# Fitting a minibinder to a U-box protein

A tryptophan hangs from the very end of the target chain, its broad aromatic ring beside a helical surface of greasy side chains, lysines and glutamates. The target is a U-box domain-containing protein from the IRL clade of plants, and the sequence here may be just one domain of it.

Target: MVDPVSLCTATTCERSAIEVWFDDGNMTDPKTKEVLEDTILRSNIRLRESIVEWRELNYCFRIKSIRENLLSNFGLLLHESLSQMQALIKENLINKDWISIGELTDIIISILGNSDSIDVKMKILITLKGVVQGHARNKEKVVESQGW

Starting binder: YKKKKTKKKIKEYKKYLDSAIDLLEIILDYLMKREKKKGKKKKNKKKIKKIKKVLKLIKKGTKSTDDDEAEKLIYKIVKFVEKILKV

The two are predicted to dock like this:
């Protein structure tokens, strides 16, 4: 759940889901079936803040795990770790900041130079494109990693 | 037999080349913007010229259907990227 809202019946819903429900012409609580006195949506700010906090902790944990796997120098973990980096970027662009803070950009650049596998080098280039696109700090890391 | 393995790799090489081109263009754009802000510092002019030259070679080579040319082009791109990153 991304944007929790409360109905006049105190039922908590995802904003996008209940808005679709109302757009379909429904005037009822989708859980209790009660007829609603109004369709006013009330943001649950504390629940939203808790959801954001848990999501950020999850991202931080996944970044730390990826970092450890990349440093382990095991080939199967390398491919999986690169796929996980691409997945994190797709889930939320904020993960480009977490990738920068965790120094993952620097690590995969080092692996690019040390690997003899063309498949690994290809996957690193694909991952680097996703990491740098629209992100100035990660572009800076690529350009300045070797003092160019 | 080897031809079947090579044709599967040609599809992978084209994807690799596309990603390498995209990455190099992003880096080039960044370097050109950075160069404008800091005036005429020769440090970035050299990098900009090298990246432009390699991008021109890649775009000429992408019209080739020869498997050997595609493989050689990939190695040139990888070596160039490694040289830029000094790894």
């Amino acid at each position: 759940m991304v944007d929790p809202v409360s109905l006049c019946t105190a039922t908590t819903c995802e904003r996008s889901a209940i808005e679709v429900w109302f757009d379909d012409g429904n005037m009822t609580d989708p859980k209790t079936k009660e007829v609603l006195e109004d369709t006013i949506l009330r943001s649950n700010i504390r629940l939203r803040e808790s959801i954001v906090e848990w999501r950020e902790l999850n991202y931080c944990f996944r970044i730390k795990s990826i970092r450890e796997n990349l440093l382990s120098n095991f080939g199967l973990l390398l491919h999986e770790s690169l796929s996980q980096m691409q997945a994190l970027i797709k889930e939320n662009l904020i993960n480009k900041d977490w990738i920068s803070i965790g120094e993952l950009t620097d690590i995969i650049i080092s692996i690019l130079g040390n690997s003899d596998s063309i498949d690994v080098k290809m996957k690193i280039l694909i991952t680097l494109k996703g990491v740098v696109q629209g992100h100035a700090r990660n572009k800076e890391k690529v350009v300045e990693s070797q003092g160019w | 037999y080897k031809k079947k393995k090579t044709k599967k790799k040609i599809k992978e090489y084209k994807k690799y080349l596309d990603s390498a081109i995209d990455l190099l263009e992003i880096i080039l754009d960044y370097l050109m913007k950075r160069e404008k802000k800091k005036g005429k510092k020769k440090k970035n002019k050299k990098k900009i010229k090298k990246i432009k030259k390699v991008l021109k070679l890649i775009k000429k080579g992408t019209k080739s259907t020869d498997d050997d040319e595609a493989e050689k082009l990939i190695y040139k791109i990888v070596k160039f990227v490694e040289k830029i990153l000094k790894v």

The binder has 87 residues and meets the target mainly through its first and third helices. Every residue mentioned with a number above 100 is the target's, and the rest are the binder's. Each step makes a mutation in the template, meaning the best design so far, and compares the result with it. All structures and changes in binding are computed, and none is measured.

## 1. Leucine in place of Ile26

The predicted binding outlook for leucine here is negative. Ile26, on the first helix, rests against the target's Val132, Gln133 and Lys139. Leucine keeps Val132 and Gln133 but lets go of Lys139, which Ile27 picks up. The two side chains are equal in size, so isoleucine's branch near the backbone probably suits this spot better. Ile26 stays.

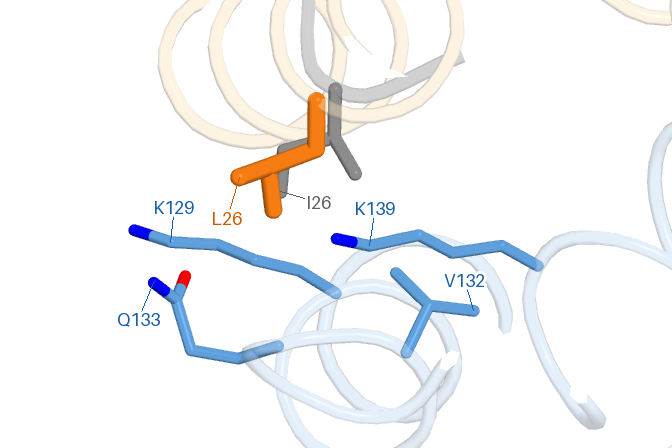
Leucine in place of Ile26 near Val132, Gln133 and Lys139, with the old side chain gray, the new one orange and target residues blue. In every panel, a dashed line is a polar contact in that particular model; the text goes by what most predictions agree on, which may be fewer bonds.

## 2. Phenylalanine in place of Glu82

The phenylalanine variant is expected to keep about the template's affinity. Glu82, on the third helix, touches Gly113 and forms a salt bridge with Lys121. The ring gives up both and lies against Lys121 instead. Lysine has a long hydrocarbon stem, and packing on it may make up for the lost charge pair. The template is unchanged.

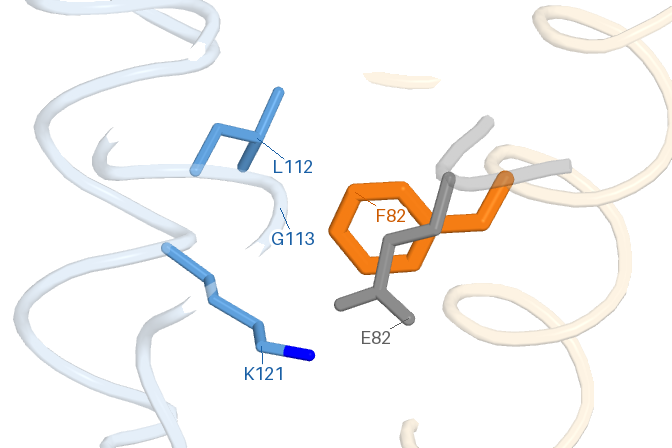
Phenylalanine in place of Glu82, with the target's Leu112, Gly113 and Lys121.

## 3. Valine in place of Lys86

In the model, the binder bearing this valine holds the target about as tightly as the template does. Lys86, at the end of the third helix, leans on Gln146 and Trp148, whereas valine touches Gly113. Elsewhere, Tyr13 and Tyr16 reach Ile118 while some other contacts lapse. The rearrangement appears to be an even trade, and valine is not kept.

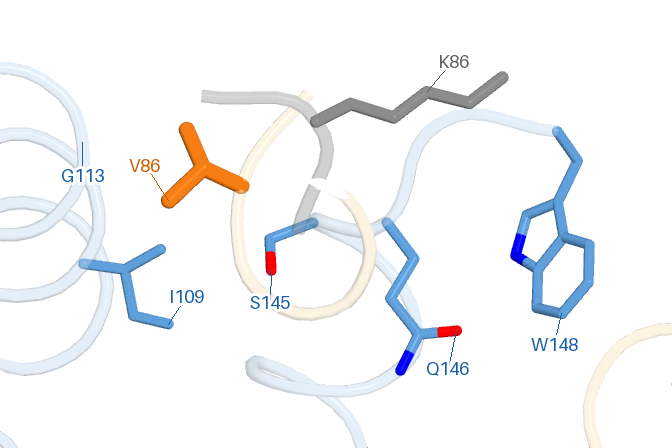
Valine in place of Lys86, with the target's Gly113, Gln146 and Trp148.

## 4. Leucine in place of Lys15

For this leucine, the computed outlook is neutral. Lys15 sits on the first helix without any lasting target contact, and leucine only grazes Met122. A hydrophobic side chain helps mainly when it is buried, and this one seems too far out for that. Lys15 remains.

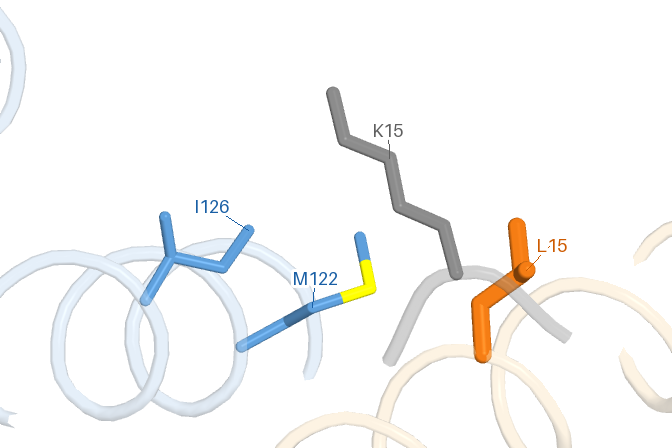
Leucine in place of Lys15, with the target's Met122 and Ile126.

## 5. Asparagine in place of Leu85

The asparagine variant is predicted to lose affinity. Leu85, late in the third helix, nestles against the hydrophobic Ile109 and Val142. Asparagine brushes Ile109, Leu112, Gly113, Ser145 and Gln146 without settling firmly on any. A polar amide is probably a poor filler for a space that leucine fits well. The template keeps Leu85.

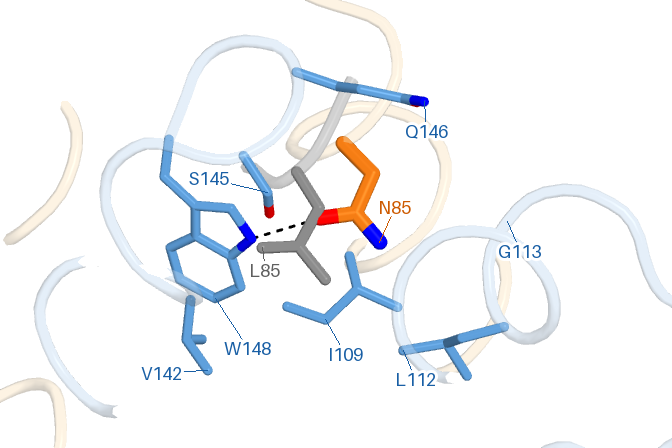
Asparagine in place of Leu85, with target residues including Ile109, Leu112 and Val142.

## 6. Valine in place of Thr65

The binder bearing valine here is modelled to engage the target more tightly than the template. Position 65 lies in a binder loop, where neither residue makes a steady target contact. The only contact change is that Leu85 leaves Val142, so the interface does not explain the gain. Trading a hydroxyl for a methyl might affect the binder's own fold, but that is a guess. Val65 joins the template.

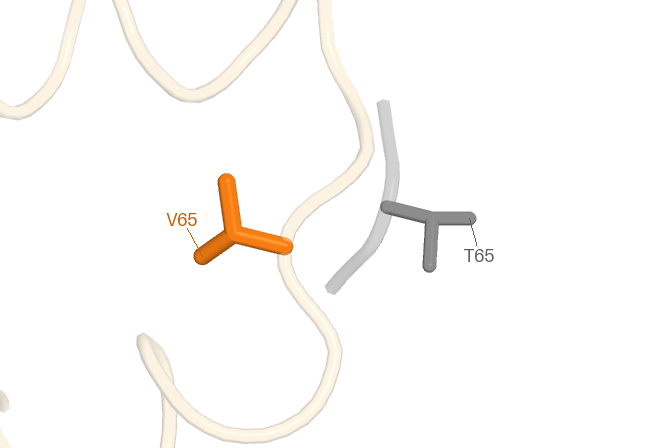
Valine in place of Thr65, with the old binder overlaid on the new pose and no target residue near enough to draw.

## 7. Glycine in place of Lys86

With glycine, the predicted outlook is neutral. In the current template Lys86 rests on Gln146, and glycine makes a backbone hydrogen bond to that same residue. Since valine is also tolerated, the lysine side chain appears to contribute little. The mutation is not carried forward.

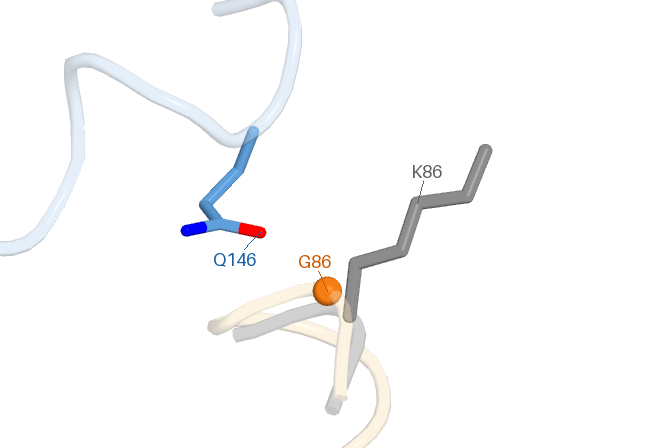
Glycine in place of Lys86, beside the target's Gln146.

## 8. Glutamine in place of Tyr30

The glutamine variant is expected to gain affinity. Tyr30, on the first helix, lies against Lys139, Glu140 and Val143, and in this template it hydrogen bonds to Glu140. Glutamine preserves all of that with a slimmer, more flexible side chain.

Nearby, Arg34 gains Glu144 and Leu85 gains Ile109, while Ile27 loses Val142 and Lys86 loses Gln146. Shedding the ring may let the helices settle better against this partly charged patch. Gln30 joins Val65 in the template.

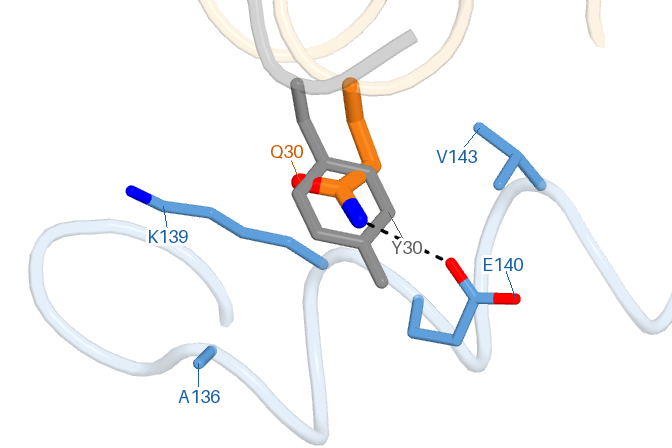
Glutamine in place of Tyr30, with the target's Lys139, Glu140 and Val143.

## 9. Tyrosine in place of Arg34

The binder bearing this tyrosine is predicted to grip less tightly than the template. Arg34, farther along the first helix, lies across Glu140, Val143 and Glu144, forms a salt bridge with Glu140 and hydrogen bonds to the backbone of Trp148.

Tyrosine keeps that hydrogen bond and adds packing on Trp148, but it loses Glu140, and Gln30's hydrogen bond to Glu140 goes too. New contacts from Lys9 and Tyr13 to Asp119 do not compensate. This acidic corner seems to favor a positive charge, and Arg34 stays.

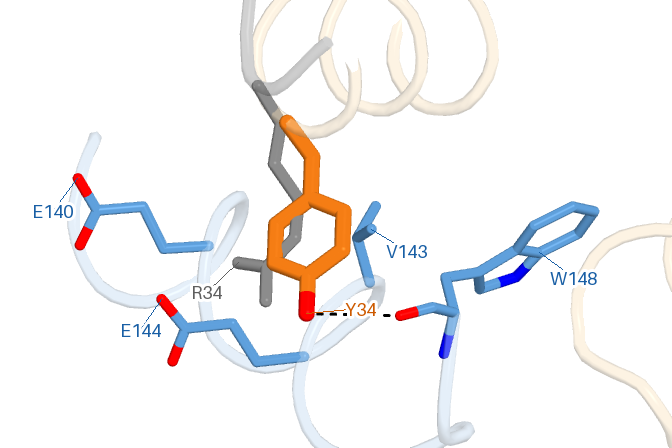
Tyrosine in place of Arg34, with the target's Glu140, Val143, Glu144 and Trp148.

## 10. Glutamine in place of Leu31

The modelled outlook for this glutamine is negative. Leu31, on the first helix, spans Val143 and Trp148. Glutamine reaches only the tryptophan, and although Ile48 and Ile84 now touch Trp148, Arg34 and Asn44 lose their hold on it. Unlike neighboring position 30, this one faces hydrophobic side chains alone, which likely explains its preference for leucine. Leu31 is retained.

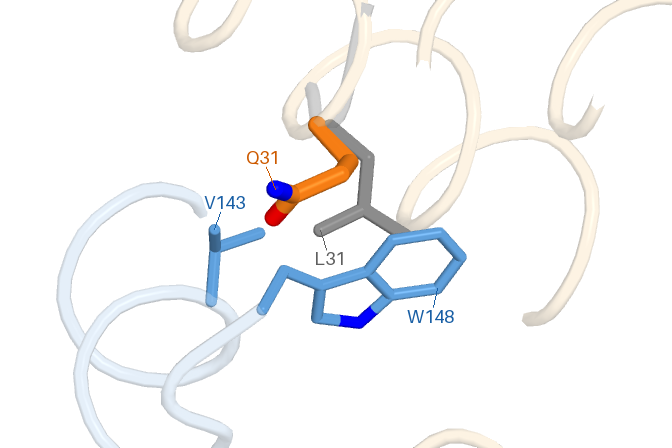
Glutamine in place of Leu31, with the target's Val143 and Trp148.

## 11. Glutamate in place of Ser19

The glutamate variant is computed to hold roughly the template's affinity. Ser19, on the first helix, only skims Ile126 and Lys129. Glutamate reaches both properly and forms a salt bridge with Lys129. That lysine already pairs with the binder's Asp22, so another acid may add little once the cost of shedding water is paid. Ser19 stays.

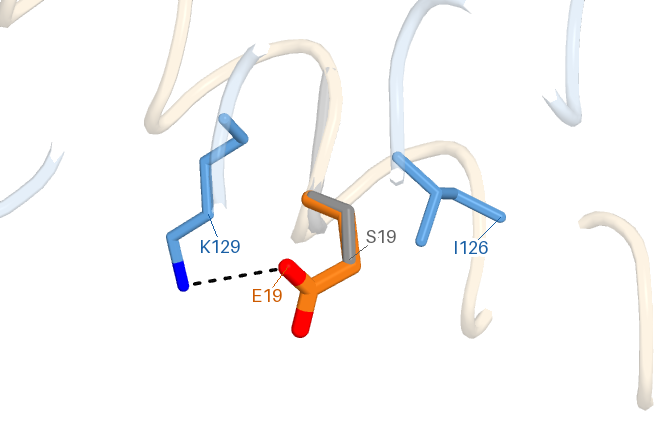
Glutamate in place of Ser19, with the target's Ile126 and Lys129.

## 12. Valine in place of Leu85

The binder bearing valine at 85 is predicted to engage the target far less tightly. Leu85 now lies against Ile109 and Gln146, while valine touches Ile109 and Val142. Over on the first helix, Gln30 stops packing against Glu140, and Arg34 loses both Glu144 and its hydrogen bond to Trp148.

Valine is shorter and less comfortable in a helix, so it may shift how the whole binder sits. Together with the asparagine result, this suggests that leucine's shape matters as well as its greasiness. Leu85 remains.

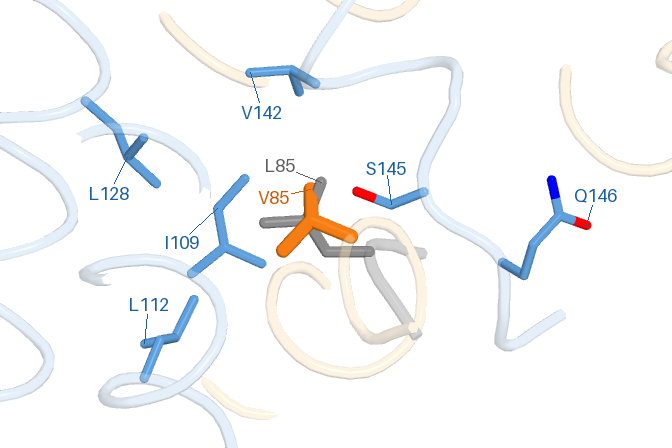
Valine in place of Leu85, with target residues including Ile109, Val142 and Gln146.

## 13. Glutamate in place of Asp22

For the longer acid, the expected outlook is neutral. Asp22, on the first helix, rests on Lys129 and forms a salt bridge with it, and glutamate does the same. The flexible lysine can presumably meet either one. The template keeps Asp22.

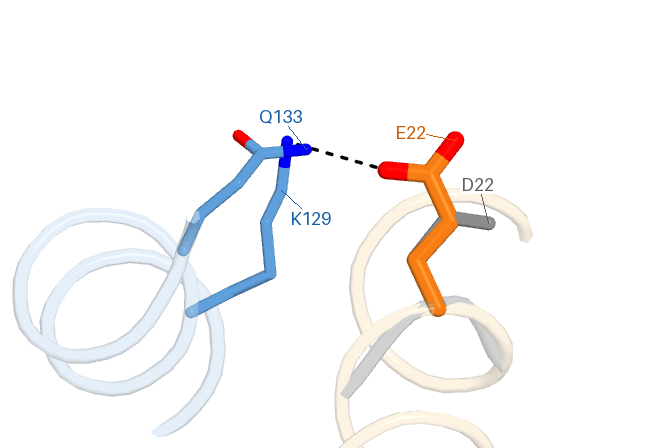
Glutamate in place of Asp22, with the target's Lys129 and Gln133.

## 14. Glutamine in place of Glu82

The glutamine variant is predicted to match the template's affinity. Glu82 now touches Leu112 and still pairs with Lys121. Glutamine keeps Leu112, lies along Lys121 and replaces the salt bridge with a hydrogen bond. As with phenylalanine, the negative charge appears dispensable. Glu82 stays, since nothing is gained.

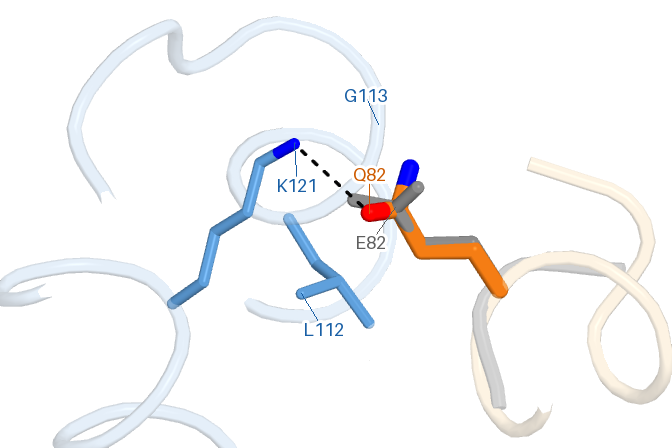
Glutamine in place of Glu82, with the target's Leu112, Gly113 and Lys121.

## 15. Isoleucine in place of Val81

The binder bearing isoleucine is modelled to bind about as tightly as the template. Val81, on the third helix, meets Leu125, and isoleucine does likewise. The extra carbon seems to fit without finding a new partner. The mutation is left behind.

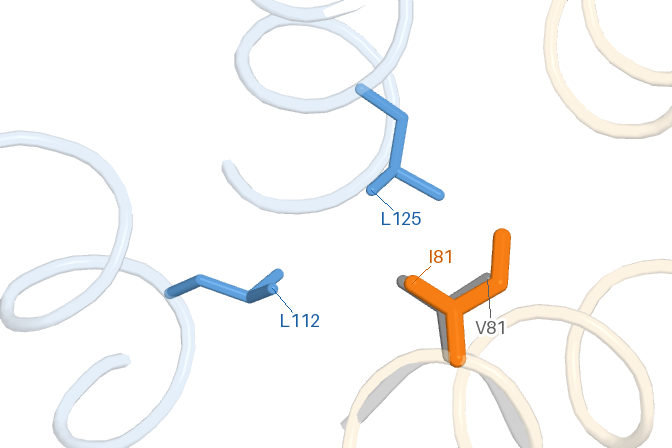
Isoleucine in place of Val81, with the target's Leu112 and Leu125.

## 16. Aspartate in place of Asn44

The computed outlook for aspartate is negative. Asn44 sits in a binder loop against Trp148, which aspartate hardly reaches. Farther off, Leu23 loses Leu125, Ile26 loses Gln133 and Gln30 loses its hydrogen bond to Glu140. A negative charge may be unwelcome beside the aromatic ring and the carboxylate that ends the modelled target chain. Asn44 is retained.

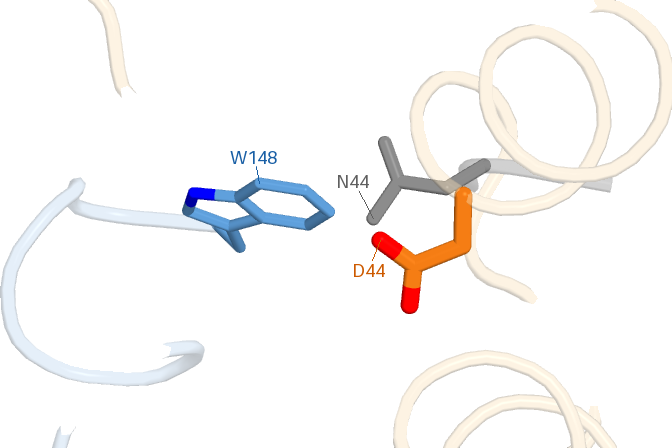
Aspartate in place of Asn44, beside the target's Trp148.

## 17. Leucine in place of Glu82

The leucine variant is expected to lose a great deal of affinity. Like glutamate it touches Leu112, but it packs against Lys121 with no salt bridge, while the backbones of Leu85 and Lys86 gain hydrogen bonds to Gln146. Lost charge alone cannot be the cause, because glutamine is tolerated, as is phenylalanine on the starting template. The contacts leave the size of this drop unexplained. Glu82 stays.

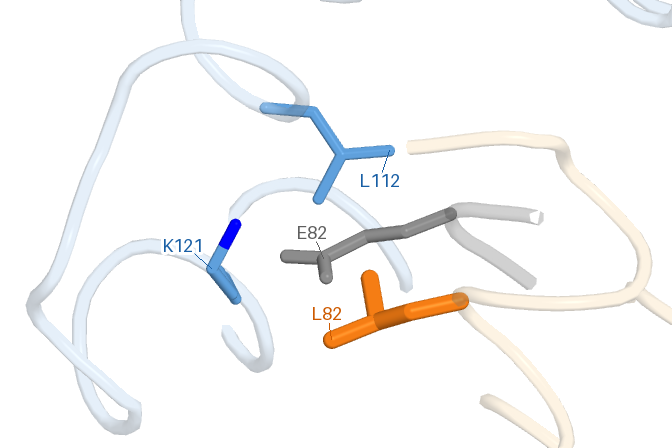
Leucine in place of Glu82, with the target's Leu112 and Lys121.

## What this target wants

The best design carries valine in place of Thr65 and glutamine in place of Tyr30. It is predicted to bind far better than the starting binder, with a confidently modelled interface.

Final binder: YKKKKTKKKIKEYKKYLDSAIDLLEIILDQLMKREKKKGKKKKNKKKIKKIKKVLKLIKKGTKSVDDDEAEKLIYKIVKFVEKILKV

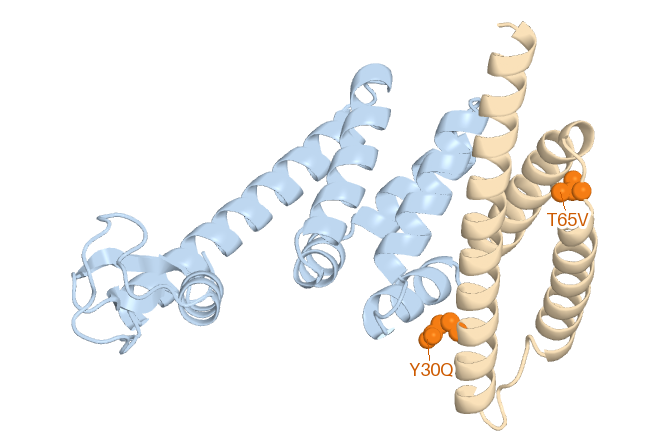
The final complex, with the target pale blue, the binder pale orange and the side chains that differ from the start as orange spheres.

The predictions favor well-fitted hydrophobic side chains at the heart of the interface: isoleucine at 26 against Val132 and Lys139, leucine at 31 between Val143 and Trp148, and leucine at 85 against Ile109. Valine or isoleucine serves at 81. Tyr16, Leu23, Ile74, Tyr75 and Val78 cover the stretch from Ile118 to Lys129, though these positions are untested.

At the charged edges, the models favor glutamine at 30 and arginine at 34 facing Glu140, and neutral asparagine at 44 beside Trp148. Either acid at 22 pairs with Lys129, and glutamate or glutamine at 82 suits Lys121. Away from the interface, valine is preferred at 65, for reasons the contacts do not reveal.

The predictions argue against polar residues at 31 or 85, a shorter side chain at 85, tyrosine at 34, aspartate at 44, and leucine at 26 or 82. Positions 15, 19 and 86 tolerate the changes tried but show no computed gain from them.